The target is a TlpA disulfide reductase family protein from Thermithiobacillus.

Target sequence: MSDQAPKPAWWRPGRHWIPHWSTWLILLVAAYFWWRPLAWVSDPMTPAPAISAQLLDGRTFDLNQHRGQVVLINVWAPWCPPCRREMPAMAEYYQANQDRPFTILALADDEEAAVRDFVRKQGIPFPVGLTRQASGLAALGDISRIPTSFIIDKQGRVVHRITGPLHPGRLHSLIDPLL

Starting nanobody, numbered sequentially like the target: QVQLVESGGGPVEAGGSLRLSCAASGRNLGAYSMAWFRQAPGKEREFLSVLYRSDGSTSIADSVKGRFTMSRDPAKITVYLQMNGLKPEDTAVYYCAAVPAGLFRLDNPLADVEDWGQGTQVTVSS

Backbone model:
């Protein structure tokens, strides 16, 4: 008596590739392609573009001359309510870190007179310039939404991009490790 | 508001040297750049030098470049103006000034001055 059913015609002995070395090769290749984006695109630190700006004090800020310092680039405007709300926290952080290798480049999208008036009235202590008197900003990507901030490490690499207002906790968490 | 007190002025012979001091006091000194001006009798106030708060660098007016230098103490509360090779035309009242840190402009140095010292007289005899 035979309890073995006839094997179907589609089932052939030469097709008995059970999980063995060829199956492991397929899994390794699949794993390579599945993890490849993490290994390949997990380089969050890109060299900052060449950026320069004329400051309100008439001097030129050149990002390439600030290697060895962490630079917070902030794109803002006096007419922007969330931009105005972040300024006190930025000013306090800047003043608390004046003896550290740190600076801010705040680039405003407005007429010079309006920006000067804001800086005077609010007592802004950090460097301020105008977006229309800066070069290289387009290479940072889309800055049409303000406030937008970029954190440049001591090696001149963009390590963070932040769209939206910065609060004190976020300033400390993002910048303190880089100092 | 920053309070500024100048000192170190006085009579000096032509070719001599003086060092002026400006002691700053008040709240939020870190939000100000410091500058030196002078005013000769019958003339308008003339910019001499500024020490930028943001990086500690200085700018010196062309009229005194090479003769005057500006510096600060390590505590950043006192600034100095070293004046060498003094001439009779340097006779003036010398003023220390405070400007909001980001607003000083070399092309219009008086525009944003918020606080002035009382002045110290420098008299250069021939």
């Amino acid at each position: 008596m035979s309890d073995q059913a006839p094997k179907p015609a589609w089932w052939r002995p030469g097709r008995h590739w059970i999980p063995h070395w060829s199956t492991w090769l397929i899994l390794l290749v699949a794993a390579y392609f599945w993890w490849r984006p993490l290994a390949w695109v997990s380089d969050p630190m890109t060299p900052a573009p060449a950026i320069s700006a004329q400051l309100l004090d008439g001097r030129t800020f050149d990002l390439n001359q600030h290697r060895g310092q962490v630079v917070l680039i902030n794109v803002w405007a006096p007419w922007c309510p969330p931009c105005r709300r972040e300024m006190p926290a930025m000013a306090e952080y800047y003043q608390a870190n004046q003896d550290r290798p740190f600076t801010i480049l705040a680039l405003a999208d407005d007429e010079e007179a309006a920006v000067r008036d804001f800086v005077r009235k609010q007592g802004i202590p950090f460097p301020v310039g105008l977006t229309r008197q800066a070069s290289g900003l387009a290479a940072l990507g889309d800055i049409s939404r303000i406030p937008t901030s970029f954190i440049i490490d001591k090696q001149g690499r963009v390590v963070h991009r932040i769209t939206g207002p910065l609060h004190p906790g976020r300033l400390h968490s993002l910048i303190d490790p880089l100092l | 508001q920053v309070q500024l007190v100048e000192s170190g002025g006085g009579p000096v012979e032509a070719g001599g040297s003086l060092r002026l001091s400006c002691a700053a006091s008040g709240r939020n000194l870190g939000a100000y750049s410091m500058a030196w001006f002078r005013q000769a009798p019958g003339k308008e106030r003339e910019f001499l030098s500024v020490l930028y708060r943001s990086d500690g660098s200085t700018s010196i007016a062309d009229s005194v470049k090479g003769r005057f230098t500006m510096s600060r103490d390590p505590a950043k509360i006192t600034v100095y103006l070293q004046m060498n090779g003094l001439k009779p035309e340097d006779t003036a009242v010398y003023y220390c000034a405070a400007v909001p840190a980001g607003l000083f402009r070399l092309d219009n140095p008086l525009a944003d001055v918020e606080d002035w010292g009382q002045g110290t007289q420098v008299t250069v005899s021939s």

All structures and outcomes here come from computed predictions, not from measurements.

Problem. What happens when the binder's CDR3 takes two edits, Ala101 to Pro and Gly102 to Tyr?

Solution. The modelled interface improves, and this mutant becomes the template for further edits. Pro101 rests on target Pro125, as alanine did. Where glycine only grazed target Leu56 and Asp57, Tyr102 lies against the target's Pro125, Phe126 and Pro127, hydrogen-bonds to its Tyr94 and pairs backbones with its Asp57. Covering that nonpolar loop plausibly helps, though the two edits are not separated.

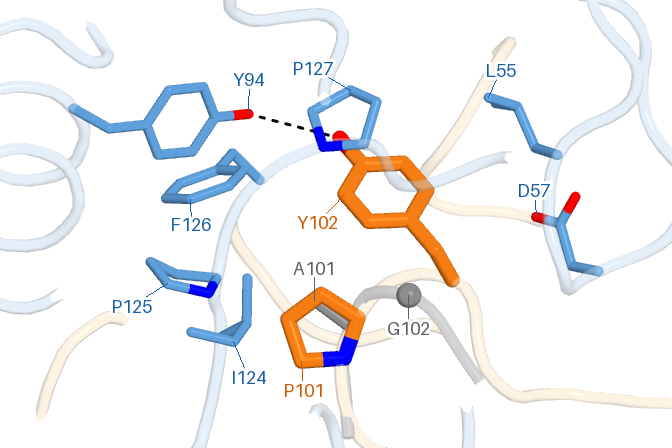
Ala101 to Pro and Gly102 to Tyr, with old side chains gray, new ones orange and target residues, including Tyr94 and Pro125, blue. The close-ups each come from a single predicted structure, whose polar contacts are dashed; only those that persist from model to model count as bonds in the text.

Problem. How does Arg53 to Gly, in CDR2, fare?

Solution. It improves the modelled interface and is carried forward. Arg53 only brushed target Tyr94 and Gln98, and glycine makes no lasting contact. Binder Arg105 gains a salt bridge to target Glu112, while binder Tyr52 and Ser54 lose contacts. Shedding a long, underused side chain may let the binder settle differently.

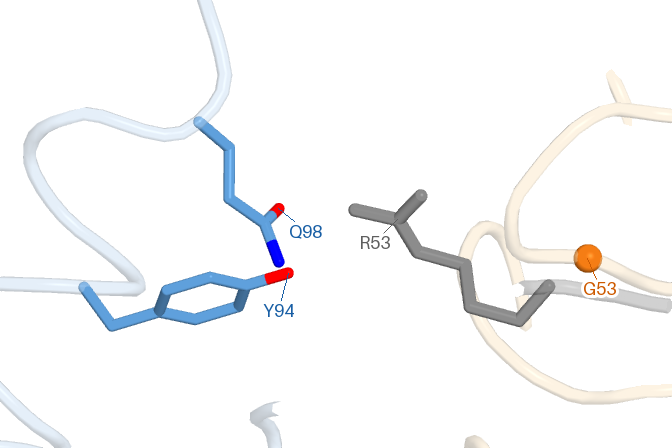
Arg53 to Gly, with target Tyr94 and Gln98.

Problem. What does Leu106 to Pro do in CDR3?

Solution. The modelled interface deteriorates, so the template stays. Leucine had no stable contact, and proline scarcely reaches target Asp57. Binder Arg105 loses its salt bridge to target Glu112, perhaps because proline constrains the neighbouring backbone.

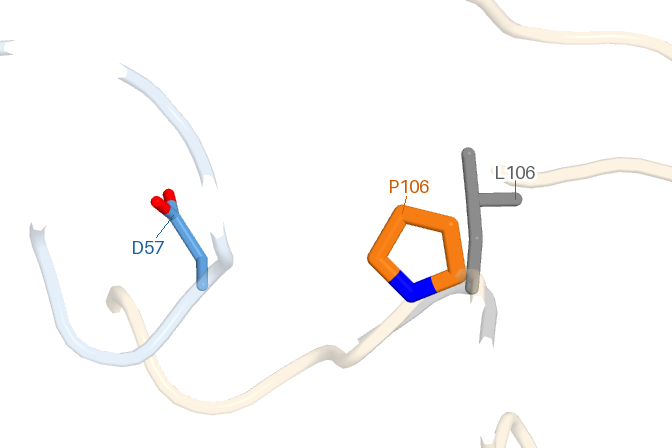
Leu106 to Pro, with target Asp57.

Problem. What if Ala31 to Thr, in CDR1, accompanies Leu106 to Pro?

Solution. This pair is dropped, as the modelled interface deteriorates. Thr31 adds just a glancing contact with target Gln98, where alanine had no steady partner. Pro106 again skims target Asp57, and the bridge to target Glu112 is again lost.

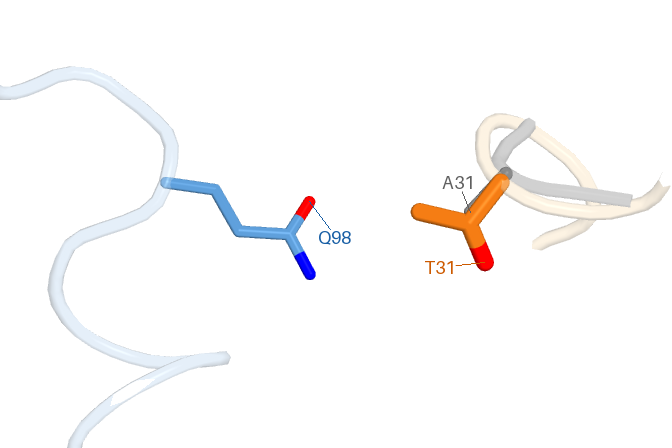
Ala31 to Thr, with target Gln98.

Problem. How does Leu106 to Pro fare with another CDR3 edit, Asp112 to Glu?

Solution. The modelled interface is about level, and neither edit is kept. Glu112 preserves aspartate's salt bridges to target Arg116 and Arg120, while Pro106 now sits against target Asp57 and Gly58. Since proline alone is unfavorable, the longer acid may offset its cost, although the bridge to target Glu112 is still missing.

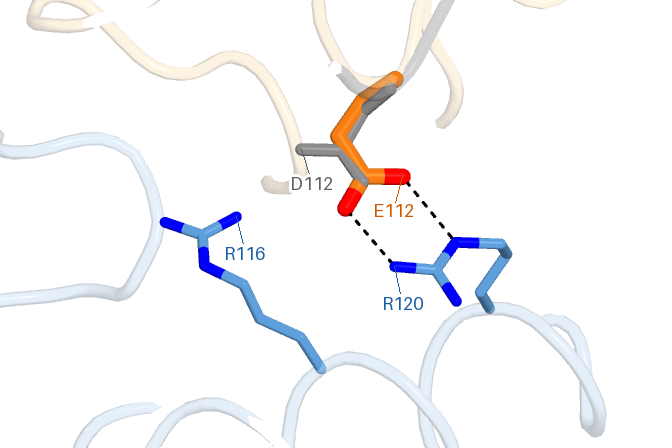
Asp112 to Glu, with target Arg116 and Arg120.

Problem. What follows from Leu103 to Tyr in CDR3?

Solution. The modelled interface deteriorates sharply. Leucine fits against Val119 and Arg120 on a target helix and makes a backbone hydrogen bond with target Arg116. The mutant cannot be placed reliably, so it is only an inference that the ring is too bulky here.

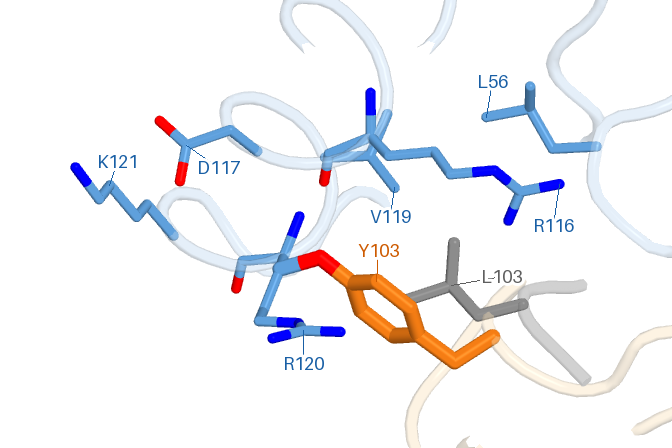
Leu103 to Tyr, with target residues including Arg116, Val119 and Arg120.

Problem. What is the effect of Tyr102 to Phe in CDR3?

Solution. Little changes in the modelled interface, and tyrosine stays. Phenylalanine gives up the hydrogen bond to target Tyr94 but retains the backbone bond to target Asp57 and the packing from target Pro125 to Pro127. The ring appears to matter more than the hydroxyl.

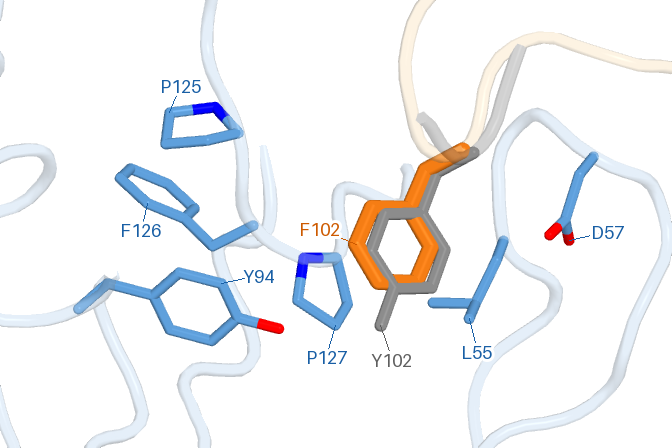
Tyr102 to Phe, with target residues including Asp57, Tyr94 and Phe126.

Problem. Where does Asp55 to Met, in CDR2, lead?

Solution. It leads to a large deterioration of the modelled interface. Aspartate forms a salt bridge with target Arg59, which neutral methionine cannot replace. Losing that pair is the likely cause, though the mutant has no dependable structure to inspect.

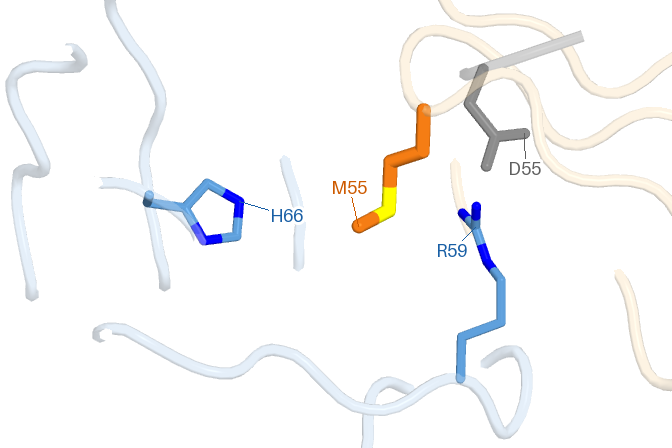
Asp55 to Met, with target Arg59 and His66.

Problem. How does the template respond to Ser33 to Asp in CDR1?

Solution. The modelled interface improves, making this mutant the new template. Serine had no regular partner, and Asp33 sits near target Asp57, a like charge. Binder Tyr102 gains packing with target Leu55 but loses its backbone bond to target Asp57, and the bridge to target Glu112 disappears. These contacts do not readily explain the gain.

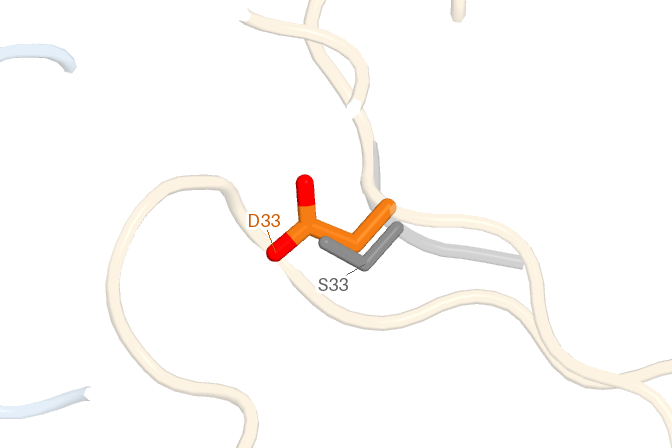
Ser33 to Asp, with no target residue near enough to draw.

Problem. On this template, what do Leu106 to Pro and Asp112 to Glu do together?

Solution. They leave the modelled interface much as it was and are not adopted. Proline adds contact with target Asp57, and glutamate takes over the bridges to target Arg116 and Arg120. Either acid seems able to reach these flexible arginines.

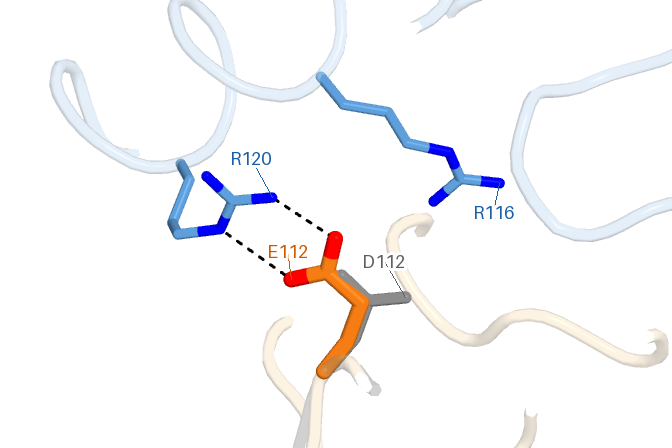
Asp112 to Glu, beside target Arg116 and Arg120.

Problem. What comes of Tyr52 to Arg in CDR2?

Solution. The modelled interface holds roughly steady, so Tyr52 remains. Arginine lies against target Arg59, as tyrosine did, and adds a salt bridge to target Asp57. Repulsion between the two arginines may cancel that benefit.

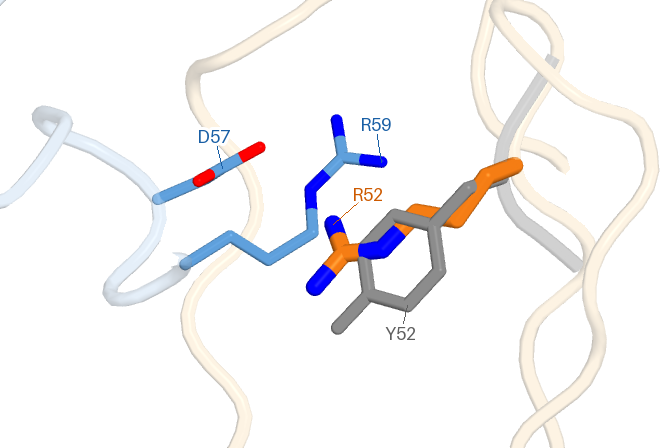
Tyr52 to Arg, with target Asp57 and Arg59.

Problem. What if Asn28 to Thr, in CDR1, is combined with Tyr102 to Phe?

Solution. There is no clear shift in the modelled interface, and the template stands. Neither residue at binder position 28 engages the target consistently. Phe102 loses touch with target Leu55 and Tyr94 but still covers the target's Pro125, Phe126 and Pro127, which seems sufficient.

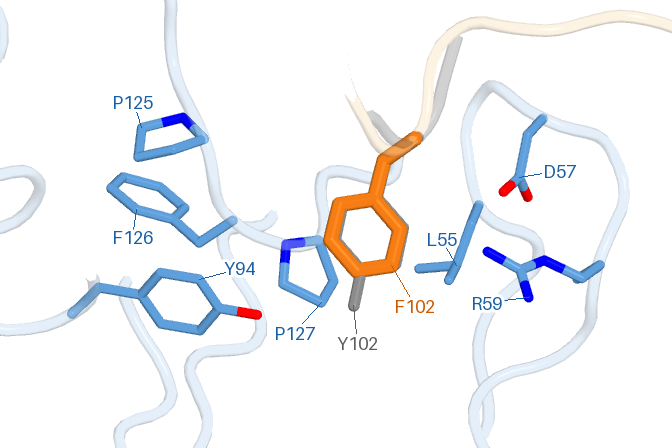
Tyr102 to Phe, with target residues including Leu55, Tyr94 and Pro125.

Problem. How does Tyr102 to Phe fare alone on this template?

Solution. The modelled interface is essentially unchanged, and the edit is not retained. The ring again keeps its place on the target loop without the contacts to target Leu55 and Tyr94, further evidence that the hydroxyl is dispensable.

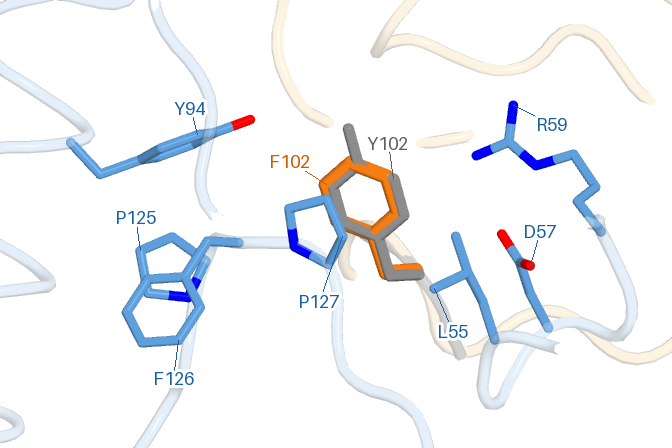
Tyr102 to Phe, with target residues including Pro125, Phe126 and Pro127.

Problem. What does Pro101 to Met do in CDR3?

Solution. With methionine, the modelled interface deteriorates. Proline sat against target Pro125, whereas methionine only brushes target Ile124 and Pro125, and binder Tyr102 loses contact with target Leu55. Alanine also packed here, suggesting that a compact residue fits more easily than a long, flexible one.

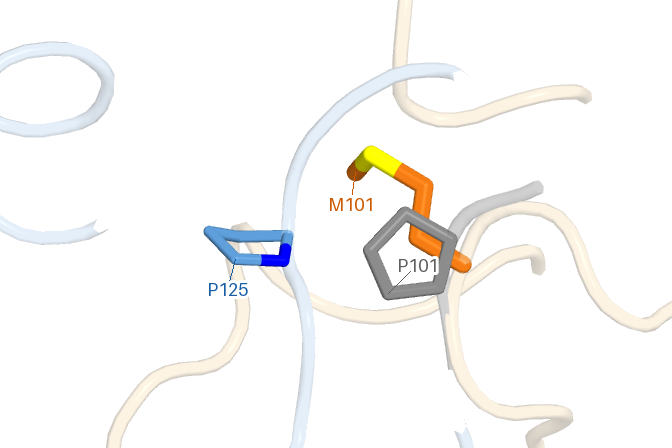
Pro101 to Met, with target Pro125.

Problem. What is the result of Tyr102 to Ser?

Solution. The modelled interface deteriorates. Serine hydrogen-bonds to the backbone of target Ile124 and Phe126, and CDR2 picks up contacts, but the ring's packing and the hydroxyl's bond to target Tyr94 are gone. Given that phenylalanine is tolerated, the missing nonpolar surface is the likelier cost.

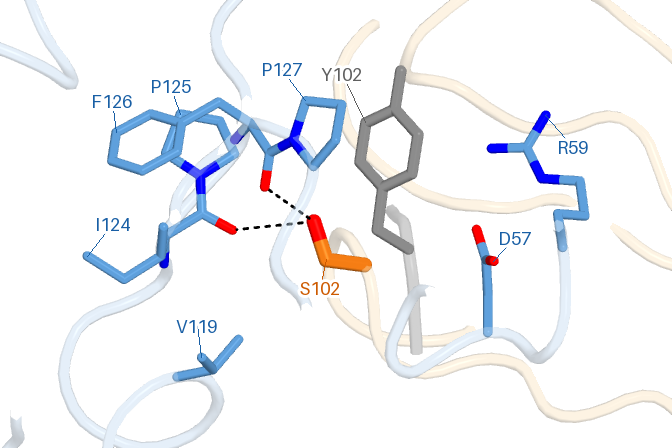
Tyr102 to Ser, with target residues including Ile124 and Phe126.

Problem. How does Ser57 to Pro, in the binder's CDR2, turn out?

Solution. A steep deterioration of the modelled interface follows. Both residues make only marginal contact with target Arg59, but in the mutant that arginine loses its hydrogen bond to binder Ser54 and its salt bridge to binder Asp55. Proline, which restricts the backbone and lacks an amide hydrogen, may distort the loop presenting them.

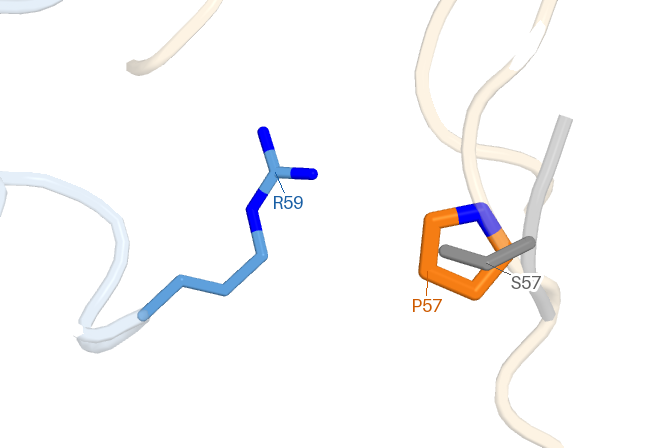
Ser57 to Pro, with target Arg59.

Problem. What happens with Tyr102 to Glu?

Solution. The modelled interface deteriorates greatly, and no trustworthy arrangement of the complex emerges. Glutamate removes the ring that covered target Leu55 and the loop around target Phe126. A charge is presumably costly to bury against this largely nonpolar patch.

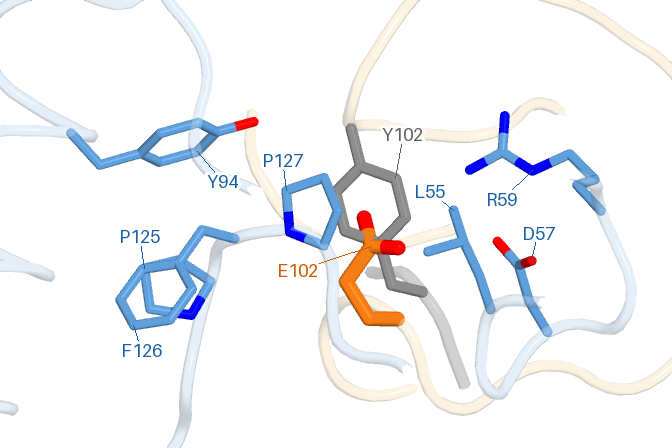
Tyr102 to Glu, with target residues including Leu55, Asp57 and Phe126.

Problem. What is the effect of Ser54 to Trp in CDR2?

Solution. Here the modelled interface deteriorates severely. Serine's hydrogen bond to target Arg59 gives way to packing by tryptophan, while binder Tyr102 trades contact with target Leu55 for a backbone bond to target Asp57. The large ring may disturb a site better suited to a small polar group.

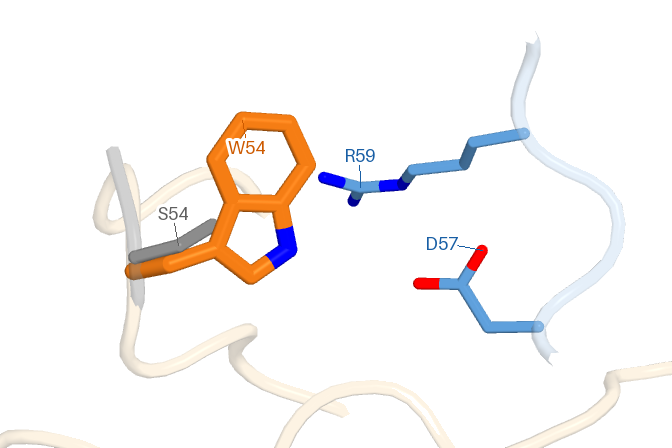
Ser54 to Trp, with target Asp57 and Arg59.

The best design overall carries Ser33 to Asp, Arg53 to Gly, Ala101 to Pro and Gly102 to Tyr. Its modelled interface improves greatly on the starting one and is predicted with moderate confidence.

Final sequence: QVQLVESGGGPVEAGGSLRLSCAASGRNLGAYDMAWFRQAPGKEREFLSVLYGSDGSTSIADSVKGRFTMSRDPAKITVYLQMNGLKPEDTAVYYCAAVPPYLFRLDNPLADVEDWGQGTQVTVSS

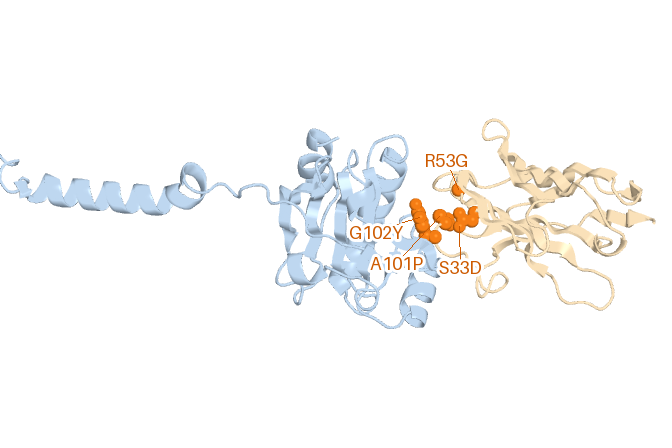
The final complex, with the target pale blue, the binder pale orange and side chains that differ from the start as orange spheres.

Against this target, the predictions favor an aromatic ring, tyrosine or phenylalanine, at binder position 102 to cover target Pro125, Phe126 and Pro127. It is best flanked by compact Pro101 and by Leu103, which meets target Val119 and Arg120. An acid at binder position 112 pairs with target Arg116 and Arg120, while binder Tyr52, Ser54 and Asp55 hold target Arg59 through packing, a hydrogen bond and a salt bridge. Binder Gly53 and Asp33 are also favored, for less evident reasons.

In the binder, the predictions disfavor bulky rings at 54 and 103, methionine at 55 or 101, serine or glutamate at 102, and proline at 57. Proline at 106 is tolerated only alongside Glu112 among these mutants, and brings no predicted gain.